Designing a minibinder for a bacterial DUF4143 protein

A phenylalanine on a loop marks this site on the target, a bacterial DUF4143 domain-containing protein. The site also takes in strands rich in hydrophobic residues and a helical stretch bearing acidic ones.

Target sequence: MLIQSLEVSGSDIVADNPYFQRSTTRKHGCQIDYLVQTKGWNLFVCEFKFNRRMIGIEIISEMTEKLKNFSAPKGFAKIPILFHLGEVSSGVHDANYFYKIIDIGDYLEDTVNHKN

Starting binder, 63 residues: SETLYDRRKKIAIKAYEKYKKNGGKFLSSKSRIDAVIGYLVTEDEDPNMEKTIKEVIKKLINQ

Co-folded model of the target and the binder:
Amino acid sequence: MLIQSLEVSGSDIVADNPYFQRSTTRKHGCQIDYLVQTKGWNLFVCEFKFNRRMIGIEIISEMTEKLKNFSAPKGFAKIPILFHLGEVSSGVHDANYFYKIIDIGDYLEDTVNHKN
Amino acid sequence: SETLYDRRKKIAIKAYEKYKKNGGKFLSSKSRIDAVIGYLVTEDEDPNMEKTIKEVIKKLINQ
């Protein structure tokens, strides 16, 4: 199960859902592919990338802007998570920006059958 | 030569096509995950599917 990749107990999950914030006259809107709220004032902000093109360092700038625009309650940590199907550049890994970078392809059936 | 991405995409799309041929029913929770990934790969760029994509990601996360 993909949610187990966050290494959070199911009993600690308060809410989990996609999230949309409308623009206002004072704030930019944003869309979060998946948002997981846990006990202890944490918000896991999950980005999903399915494109074939290698994910380069620009993903960090995109997530940084998204987190800036995301109006979380005071006191919450916003923890960036990347789920990907295509390759992720070493620059993204080496930046240590994302708390977790999770390869969705590991969940595909073919990875189970490569024993021989 | 075929990349790992291309191989994974084929597996996922095949699972999605099988799901559609099976009247929108999954044979297992694993085939559901594979089919959901296949759907998301094919529909990622369609703004008219934004709501459906969000609901499908929730199902993928909680599988």

All structures and binding effects here come from computation, not measurement. Each design makes replacements in the parent, the best binder so far.

Problem: Describe the change in predicted affinity from D to S at position 34 with I to V at position 37.

Solution: Predicted affinity rises, and this design becomes the parent. The starting binder has no reliable placement. Now, on helix 2, S34 hydrogen-bonds to the backbone of target E109, and V37 rests against target F50, L85 and L108. Removing a negative charge near a glutamate may help, as may the smaller valine, but this design cannot separate the two.

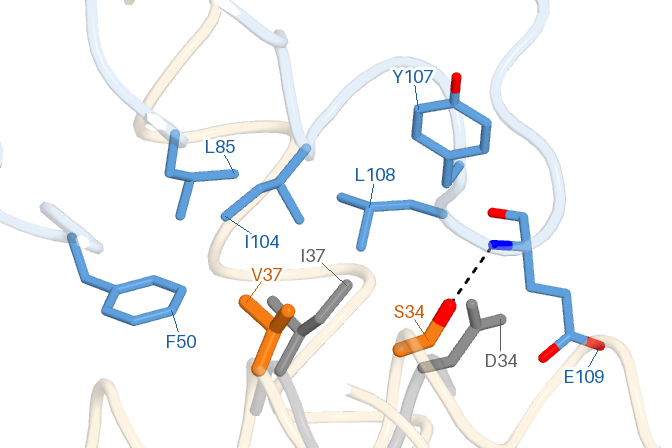
The replacements at positions 34 and 37, old side chains gray and new ones orange, with target F50, L85, L108 and E109 in blue. Only one of the repeated predictions is pictured each time, with dashes for its possible hydrogen bonds; the discussion ignores those that don't recur across predictions.

Problem: True or false: T to R at position 3 weakens predicted binding.

Solution: False; predicted binding barely shifts, so the parent stays. On helix 1, T3 grazes target R52, while the new arginine finds no lasting partner. Binder E2 gains a salt bridge to target R52, with no evident net benefit.

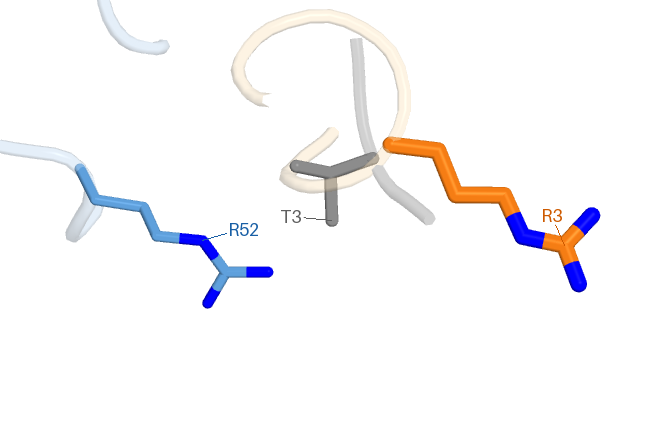
T to R at position 3, with target R52.

Problem: Is the binder predicted to be worse than the parent after I to F at position 11 and V to M at position 37?

Solution: Yes, far worse, and it has no dependable pose. In the parent, I11 only brushes target E109, while V37 fits against target F50, L85 and L108. Methionine may be too long for that patch, though the phenylalanine could also be responsible.

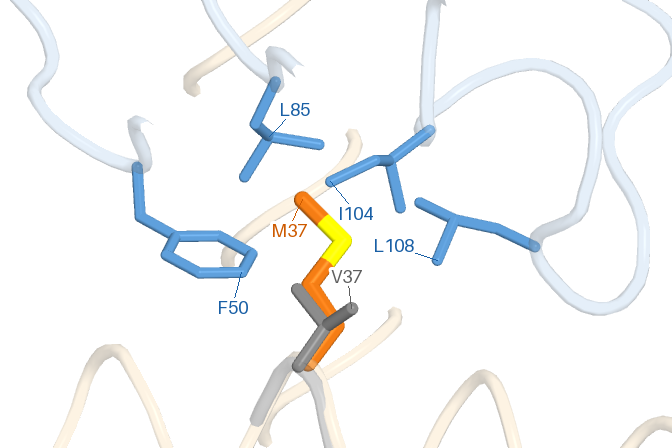
V to M at position 37, laid on the parent's pose, with target F50, L85, I104 and L108.

Problem: In the model, does L to D at position 40 tighten or loosen the complex?

Solution: It loosens the modelled complex greatly, leaving the placement uncertain. L40, on helix 2, lies against target F50. A short, charged aspartate probably loses that hydrophobic contact and is costly to bury beside the ring.

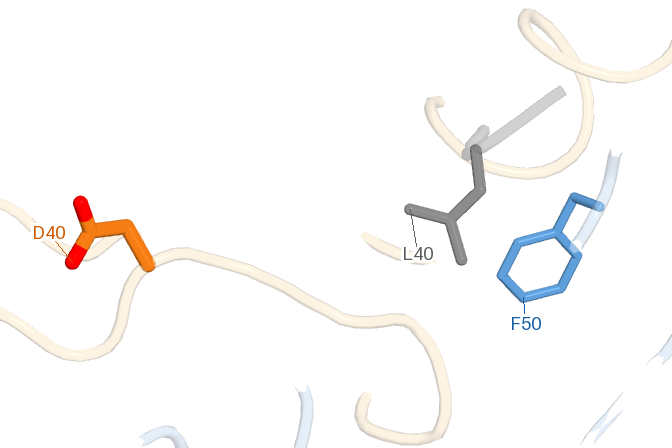
L to D at position 40, laid on the parent's pose, with target F50.

Problem: Does R to L at position 8, with K to G at position 54, leave predicted binding intact?

Solution: No, it severely impairs predicted binding, and no clear pose remains. From helix 1, R8 forms salt bridges with target D103 and D106, hydrogen-bonds to the backbone of target L85, and lies along target L85, G105 and L108. Leucine cannot make those polar bonds. Binder K54 has no stable contact, but glycine could weaken helix 3.

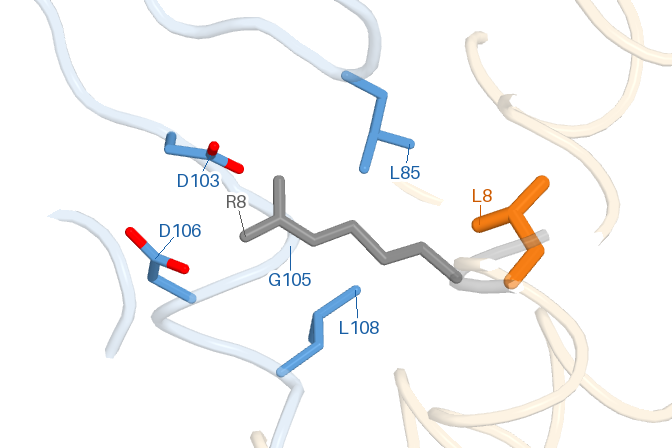
R to L at position 8, with target L85, D103 and D106.

Problem: How does predicted affinity change with T to Y at position 3 and I to K at position 11?

Solution: Predicted affinity rises sharply, and both replacements carry forward. Y3 gives up threonine's faint contact with target R52. Where I11 skimmed target E109, K11 skims E109 through V112, an acidic stretch that may welcome a positive charge. The pose shifts: binder E2 forms a salt bridge with target R52, V37 trades target F50 for I104, and L60 and I61 leave target L2 and I3. Neither replacement can be credited alone.

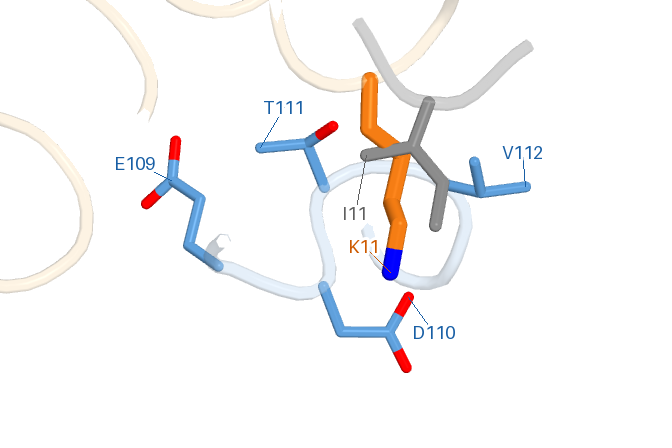
I to K at position 11, with target E109, D110, T111 and V112.

Problem: True or false: R to L at position 8, with N to I at position 62, weakens predicted binding.

Solution: True, it is predicted to be much weaker, with no settled placement. Leucine again cannot pair with target D103 and D106. N62, on helix 3, only grazes target V8, S9 and K100, so the lost arginine is the likelier cause.

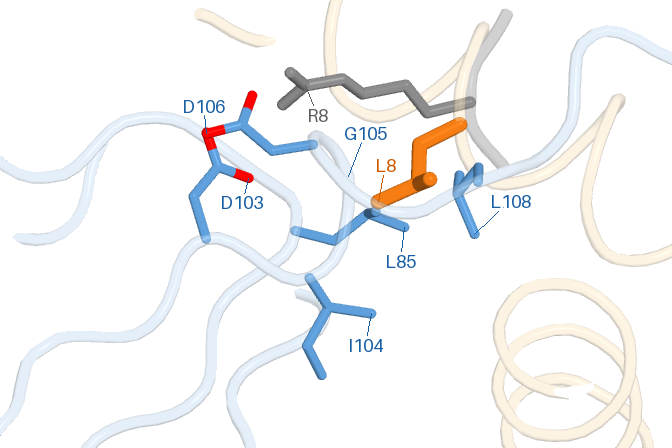
R to L at position 8, laid on the parent's pose, with target L85, D103 and D106.

Problem: Is the binder expected to be worse than the parent after R to V at position 8?

Solution: Yes, far worse, and the model cannot place it reliably. This design isolates position 8. Valine has neither the reach nor the charge for target D103 and D106, which suggests that arginine's polar bonds anchor the binder.

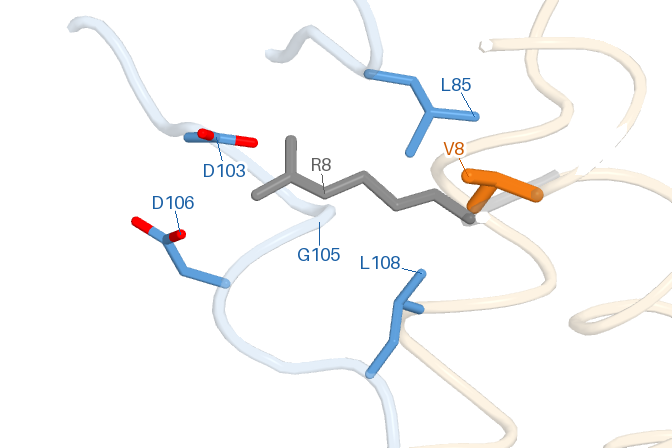
R to V at position 8, laid on the parent's pose, with target L85, D103 and D106.

Problem: Does R to P at position 8 tighten or loosen the modelled complex?

Solution: It loosens it greatly, and no convincing pose emerges. Like leucine and valine, proline cannot supply the salt bridges or the hydrogen bond to target L85. It may also distort helix 1.

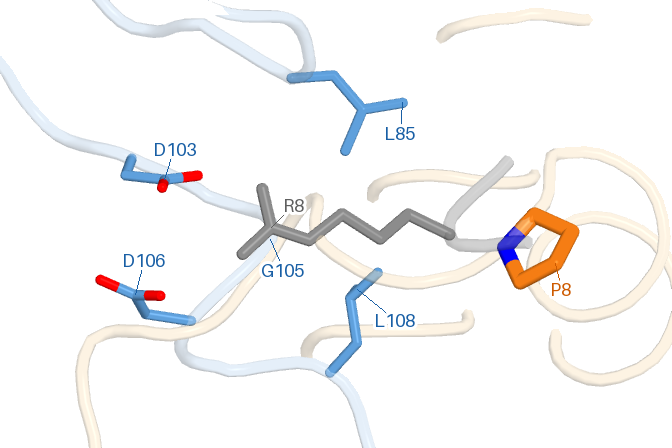
R to P at position 8, laid on the parent's pose, with target L85, D103 and D106.

Problem: Does E to R at position 2, with I to W at position 33, leave predicted binding intact?

Solution: No, predicted binding suffers badly, and the pose becomes doubtful. Binder E2 pairs with target R52, which an arginine would tend to repel. Binder I33 rests on target Y107, where tryptophan may be too bulky. Either could explain the loss.

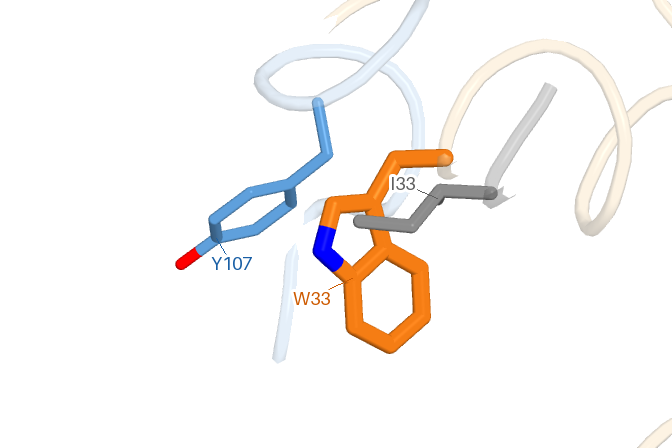
I to W at position 33, laid on the parent's pose, with target Y107.

Problem: Describe the change in predicted affinity from K to A at position 54 with I to L at position 57.

Solution: Predicted affinity falls steeply. In this parent, K54 forms a salt bridge with target D16, whereas alanine touches target P18. Also on helix 3, position 57 keeps target F48 but exchanges Y34 for D33. Despite gains elsewhere, L60 loses target I102 and I61 loses its backbone hydrogen bond to target K100, suggesting that the helix sits less well.

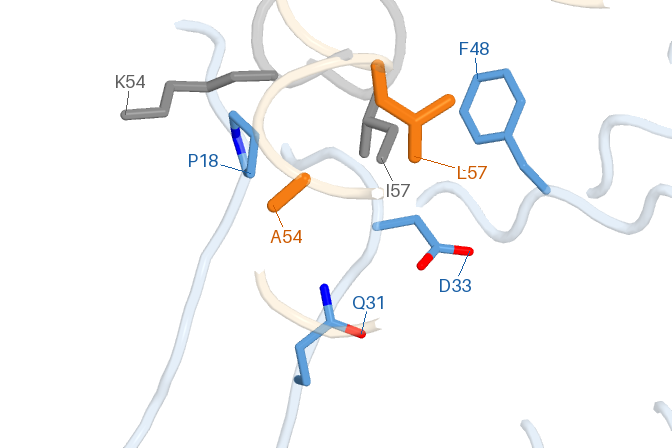
The replacements at positions 54 and 57, with the parent laid on the new pose near target P18, D33 and F48.

Problem: True or false: A to V at position 12 weakens predicted binding.

Solution: True, it becomes far weaker in the model and loses its defined pose. Binder A12 has no lasting target contact, so contacts do not explain this. Branched valine may crowd its neighbours or suit helix 1 poorly.

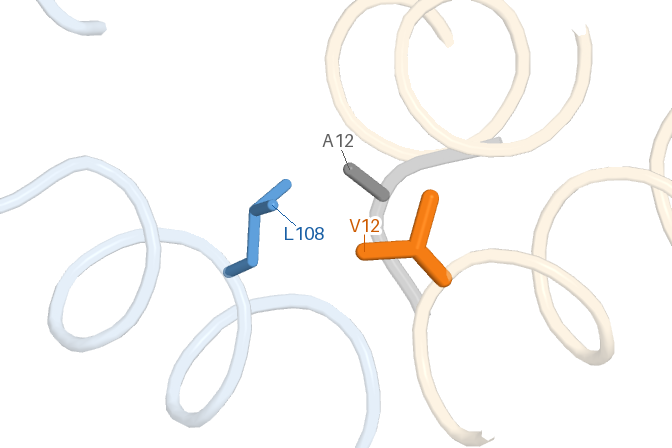
A to V at position 12, with target L108.

Problem: Is the binder predicted to be worse than the parent after S to D at position 31?

Solution: No, it is predicted to bind about the same, and the parent stays. S31 brushes target E109, and aspartate puts a like charge nearby, perhaps tolerated because the contact is marginal. Binder A12 gains contact with target L108, while K54 stops resting against target D16.

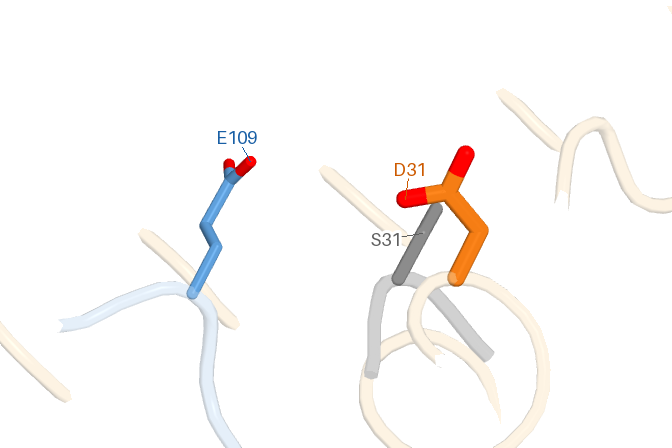
S to D at position 31, with target E109.

Problem: In the model, does K to W at position 30, with I to V at position 33, tighten or loosen the complex?

Solution: It loosens the modelled complex greatly, leaving no trustworthy pose. On helix 2, K30 lies against target L108 and E109, and I33 against target Y107. Tryptophan removes a positive charge beside a glutamate, and valine shortens a hydrophobic side chain; either may matter.

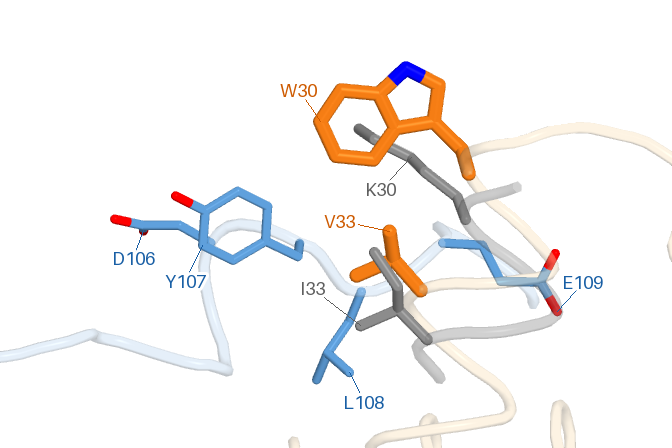
The replacements at positions 30 and 33, laid on the parent's pose, with target Y107, L108 and E109.

Problem: Does V to L at position 41 leave predicted binding intact?

Solution: Yes, and predicted binding improves, making this design the parent. On helix 2, valine touches only target F50, while leucine also reaches target L85. Neighbouring L40 gains target I32. The longer side chain probably fills this hydrophobic patch more completely.

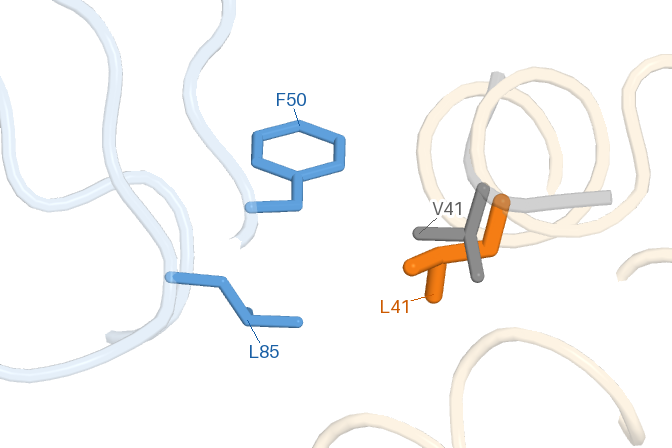
V to L at position 41, with the parent laid on the new pose near target F50 and L85.

Problem: How does predicted affinity change with Y to I at position 39 and L to Q at position 40?

Solution: Predicted affinity drops sharply, and the placement becomes unreliable. Y39 only grazes target R22, but L40 nestles against target I32, F48 and F50. Polar glutamine is the likelier cause, given the earlier result with aspartate there.

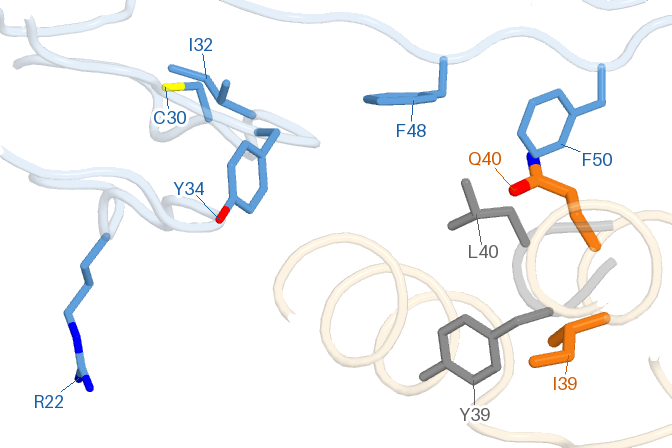
The replacements at positions 39 and 40, with target R22, I32, F48 and F50.

Problem: True or false: V to I at position 37 weakens predicted binding.

Solution: True, it is predicted to be weaker. In this parent, V37 meets target F50, L85, I104 and L108. Isoleucine keeps only the last two, and binder I33 loses target I104. Restoring the starting residue on its own suggests that even one extra carbon fits poorly here.

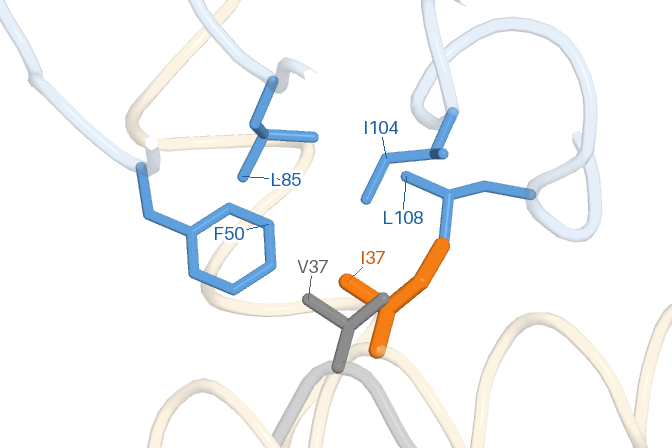
V to I at position 37, with target F50, L85, I104 and L108.

Problem: Is the binder expected to be worse than the parent after E to Q at position 43?

Solution: Yes, it is expected to bind far worse. From a loop, E43 lies against target R26 and C30, while glutamine holds no contact. The pose shifts, so K30 and S31 gain contacts along target Y107 to E109, but V37 loses target L85 and I104, and I33 loses target I104. Attraction to target R26 may help position the loop, although no salt bridge is modelled.

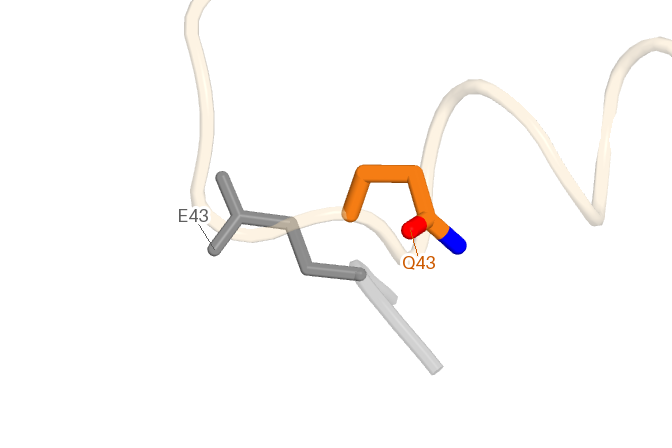
E to Q at position 43, with the parent laid on the new pose.

The best design carries T to Y at position 3, I to K at position 11, D to S at position 34, I to V at position 37 and V to L at position 41. It is predicted to bind far better than the start, with a confidently modelled interface.

Final sequence: SEYLYDRRKKKAIKAYEKYKKNGGKFLSSKSRISAVVGYLLTEDEDPNMEKTIKEVIKKLINQ

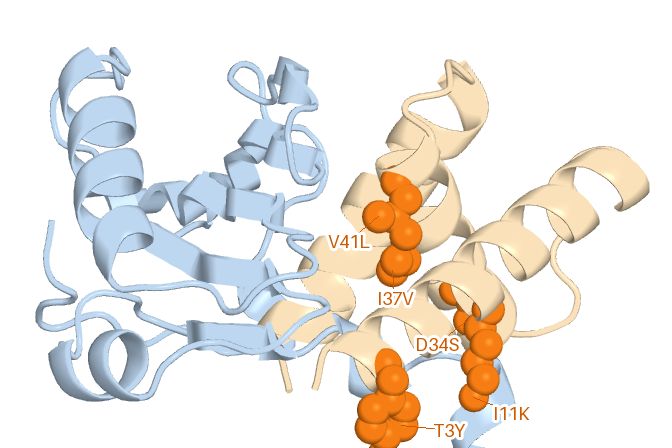
The final complex, target pale blue and binder pale orange, with side chains that differ from the start as orange spheres.

The predictions favor a hydrophobic face on binder helix 2 against target F50, L85 and their neighbours, with compact valine at position 37 and leucines at 40 and 41. They also favor arginine at 8 for target D103 and D106, glutamate at 43 beside target R26, and small alanine at 12.

Other preferences rest on paired replacements and are less certain: serine at 34 and lysine at 11 near target E109, glutamate at 2 for target R52, isoleucine at 33 on target Y107, and lysine at 54 with isoleucine at 57, where helix 3 meets the target's strands. The predictions argue against polar side chains at 40, extra bulk at 12 or 37, and removing the charge at 8 or 43.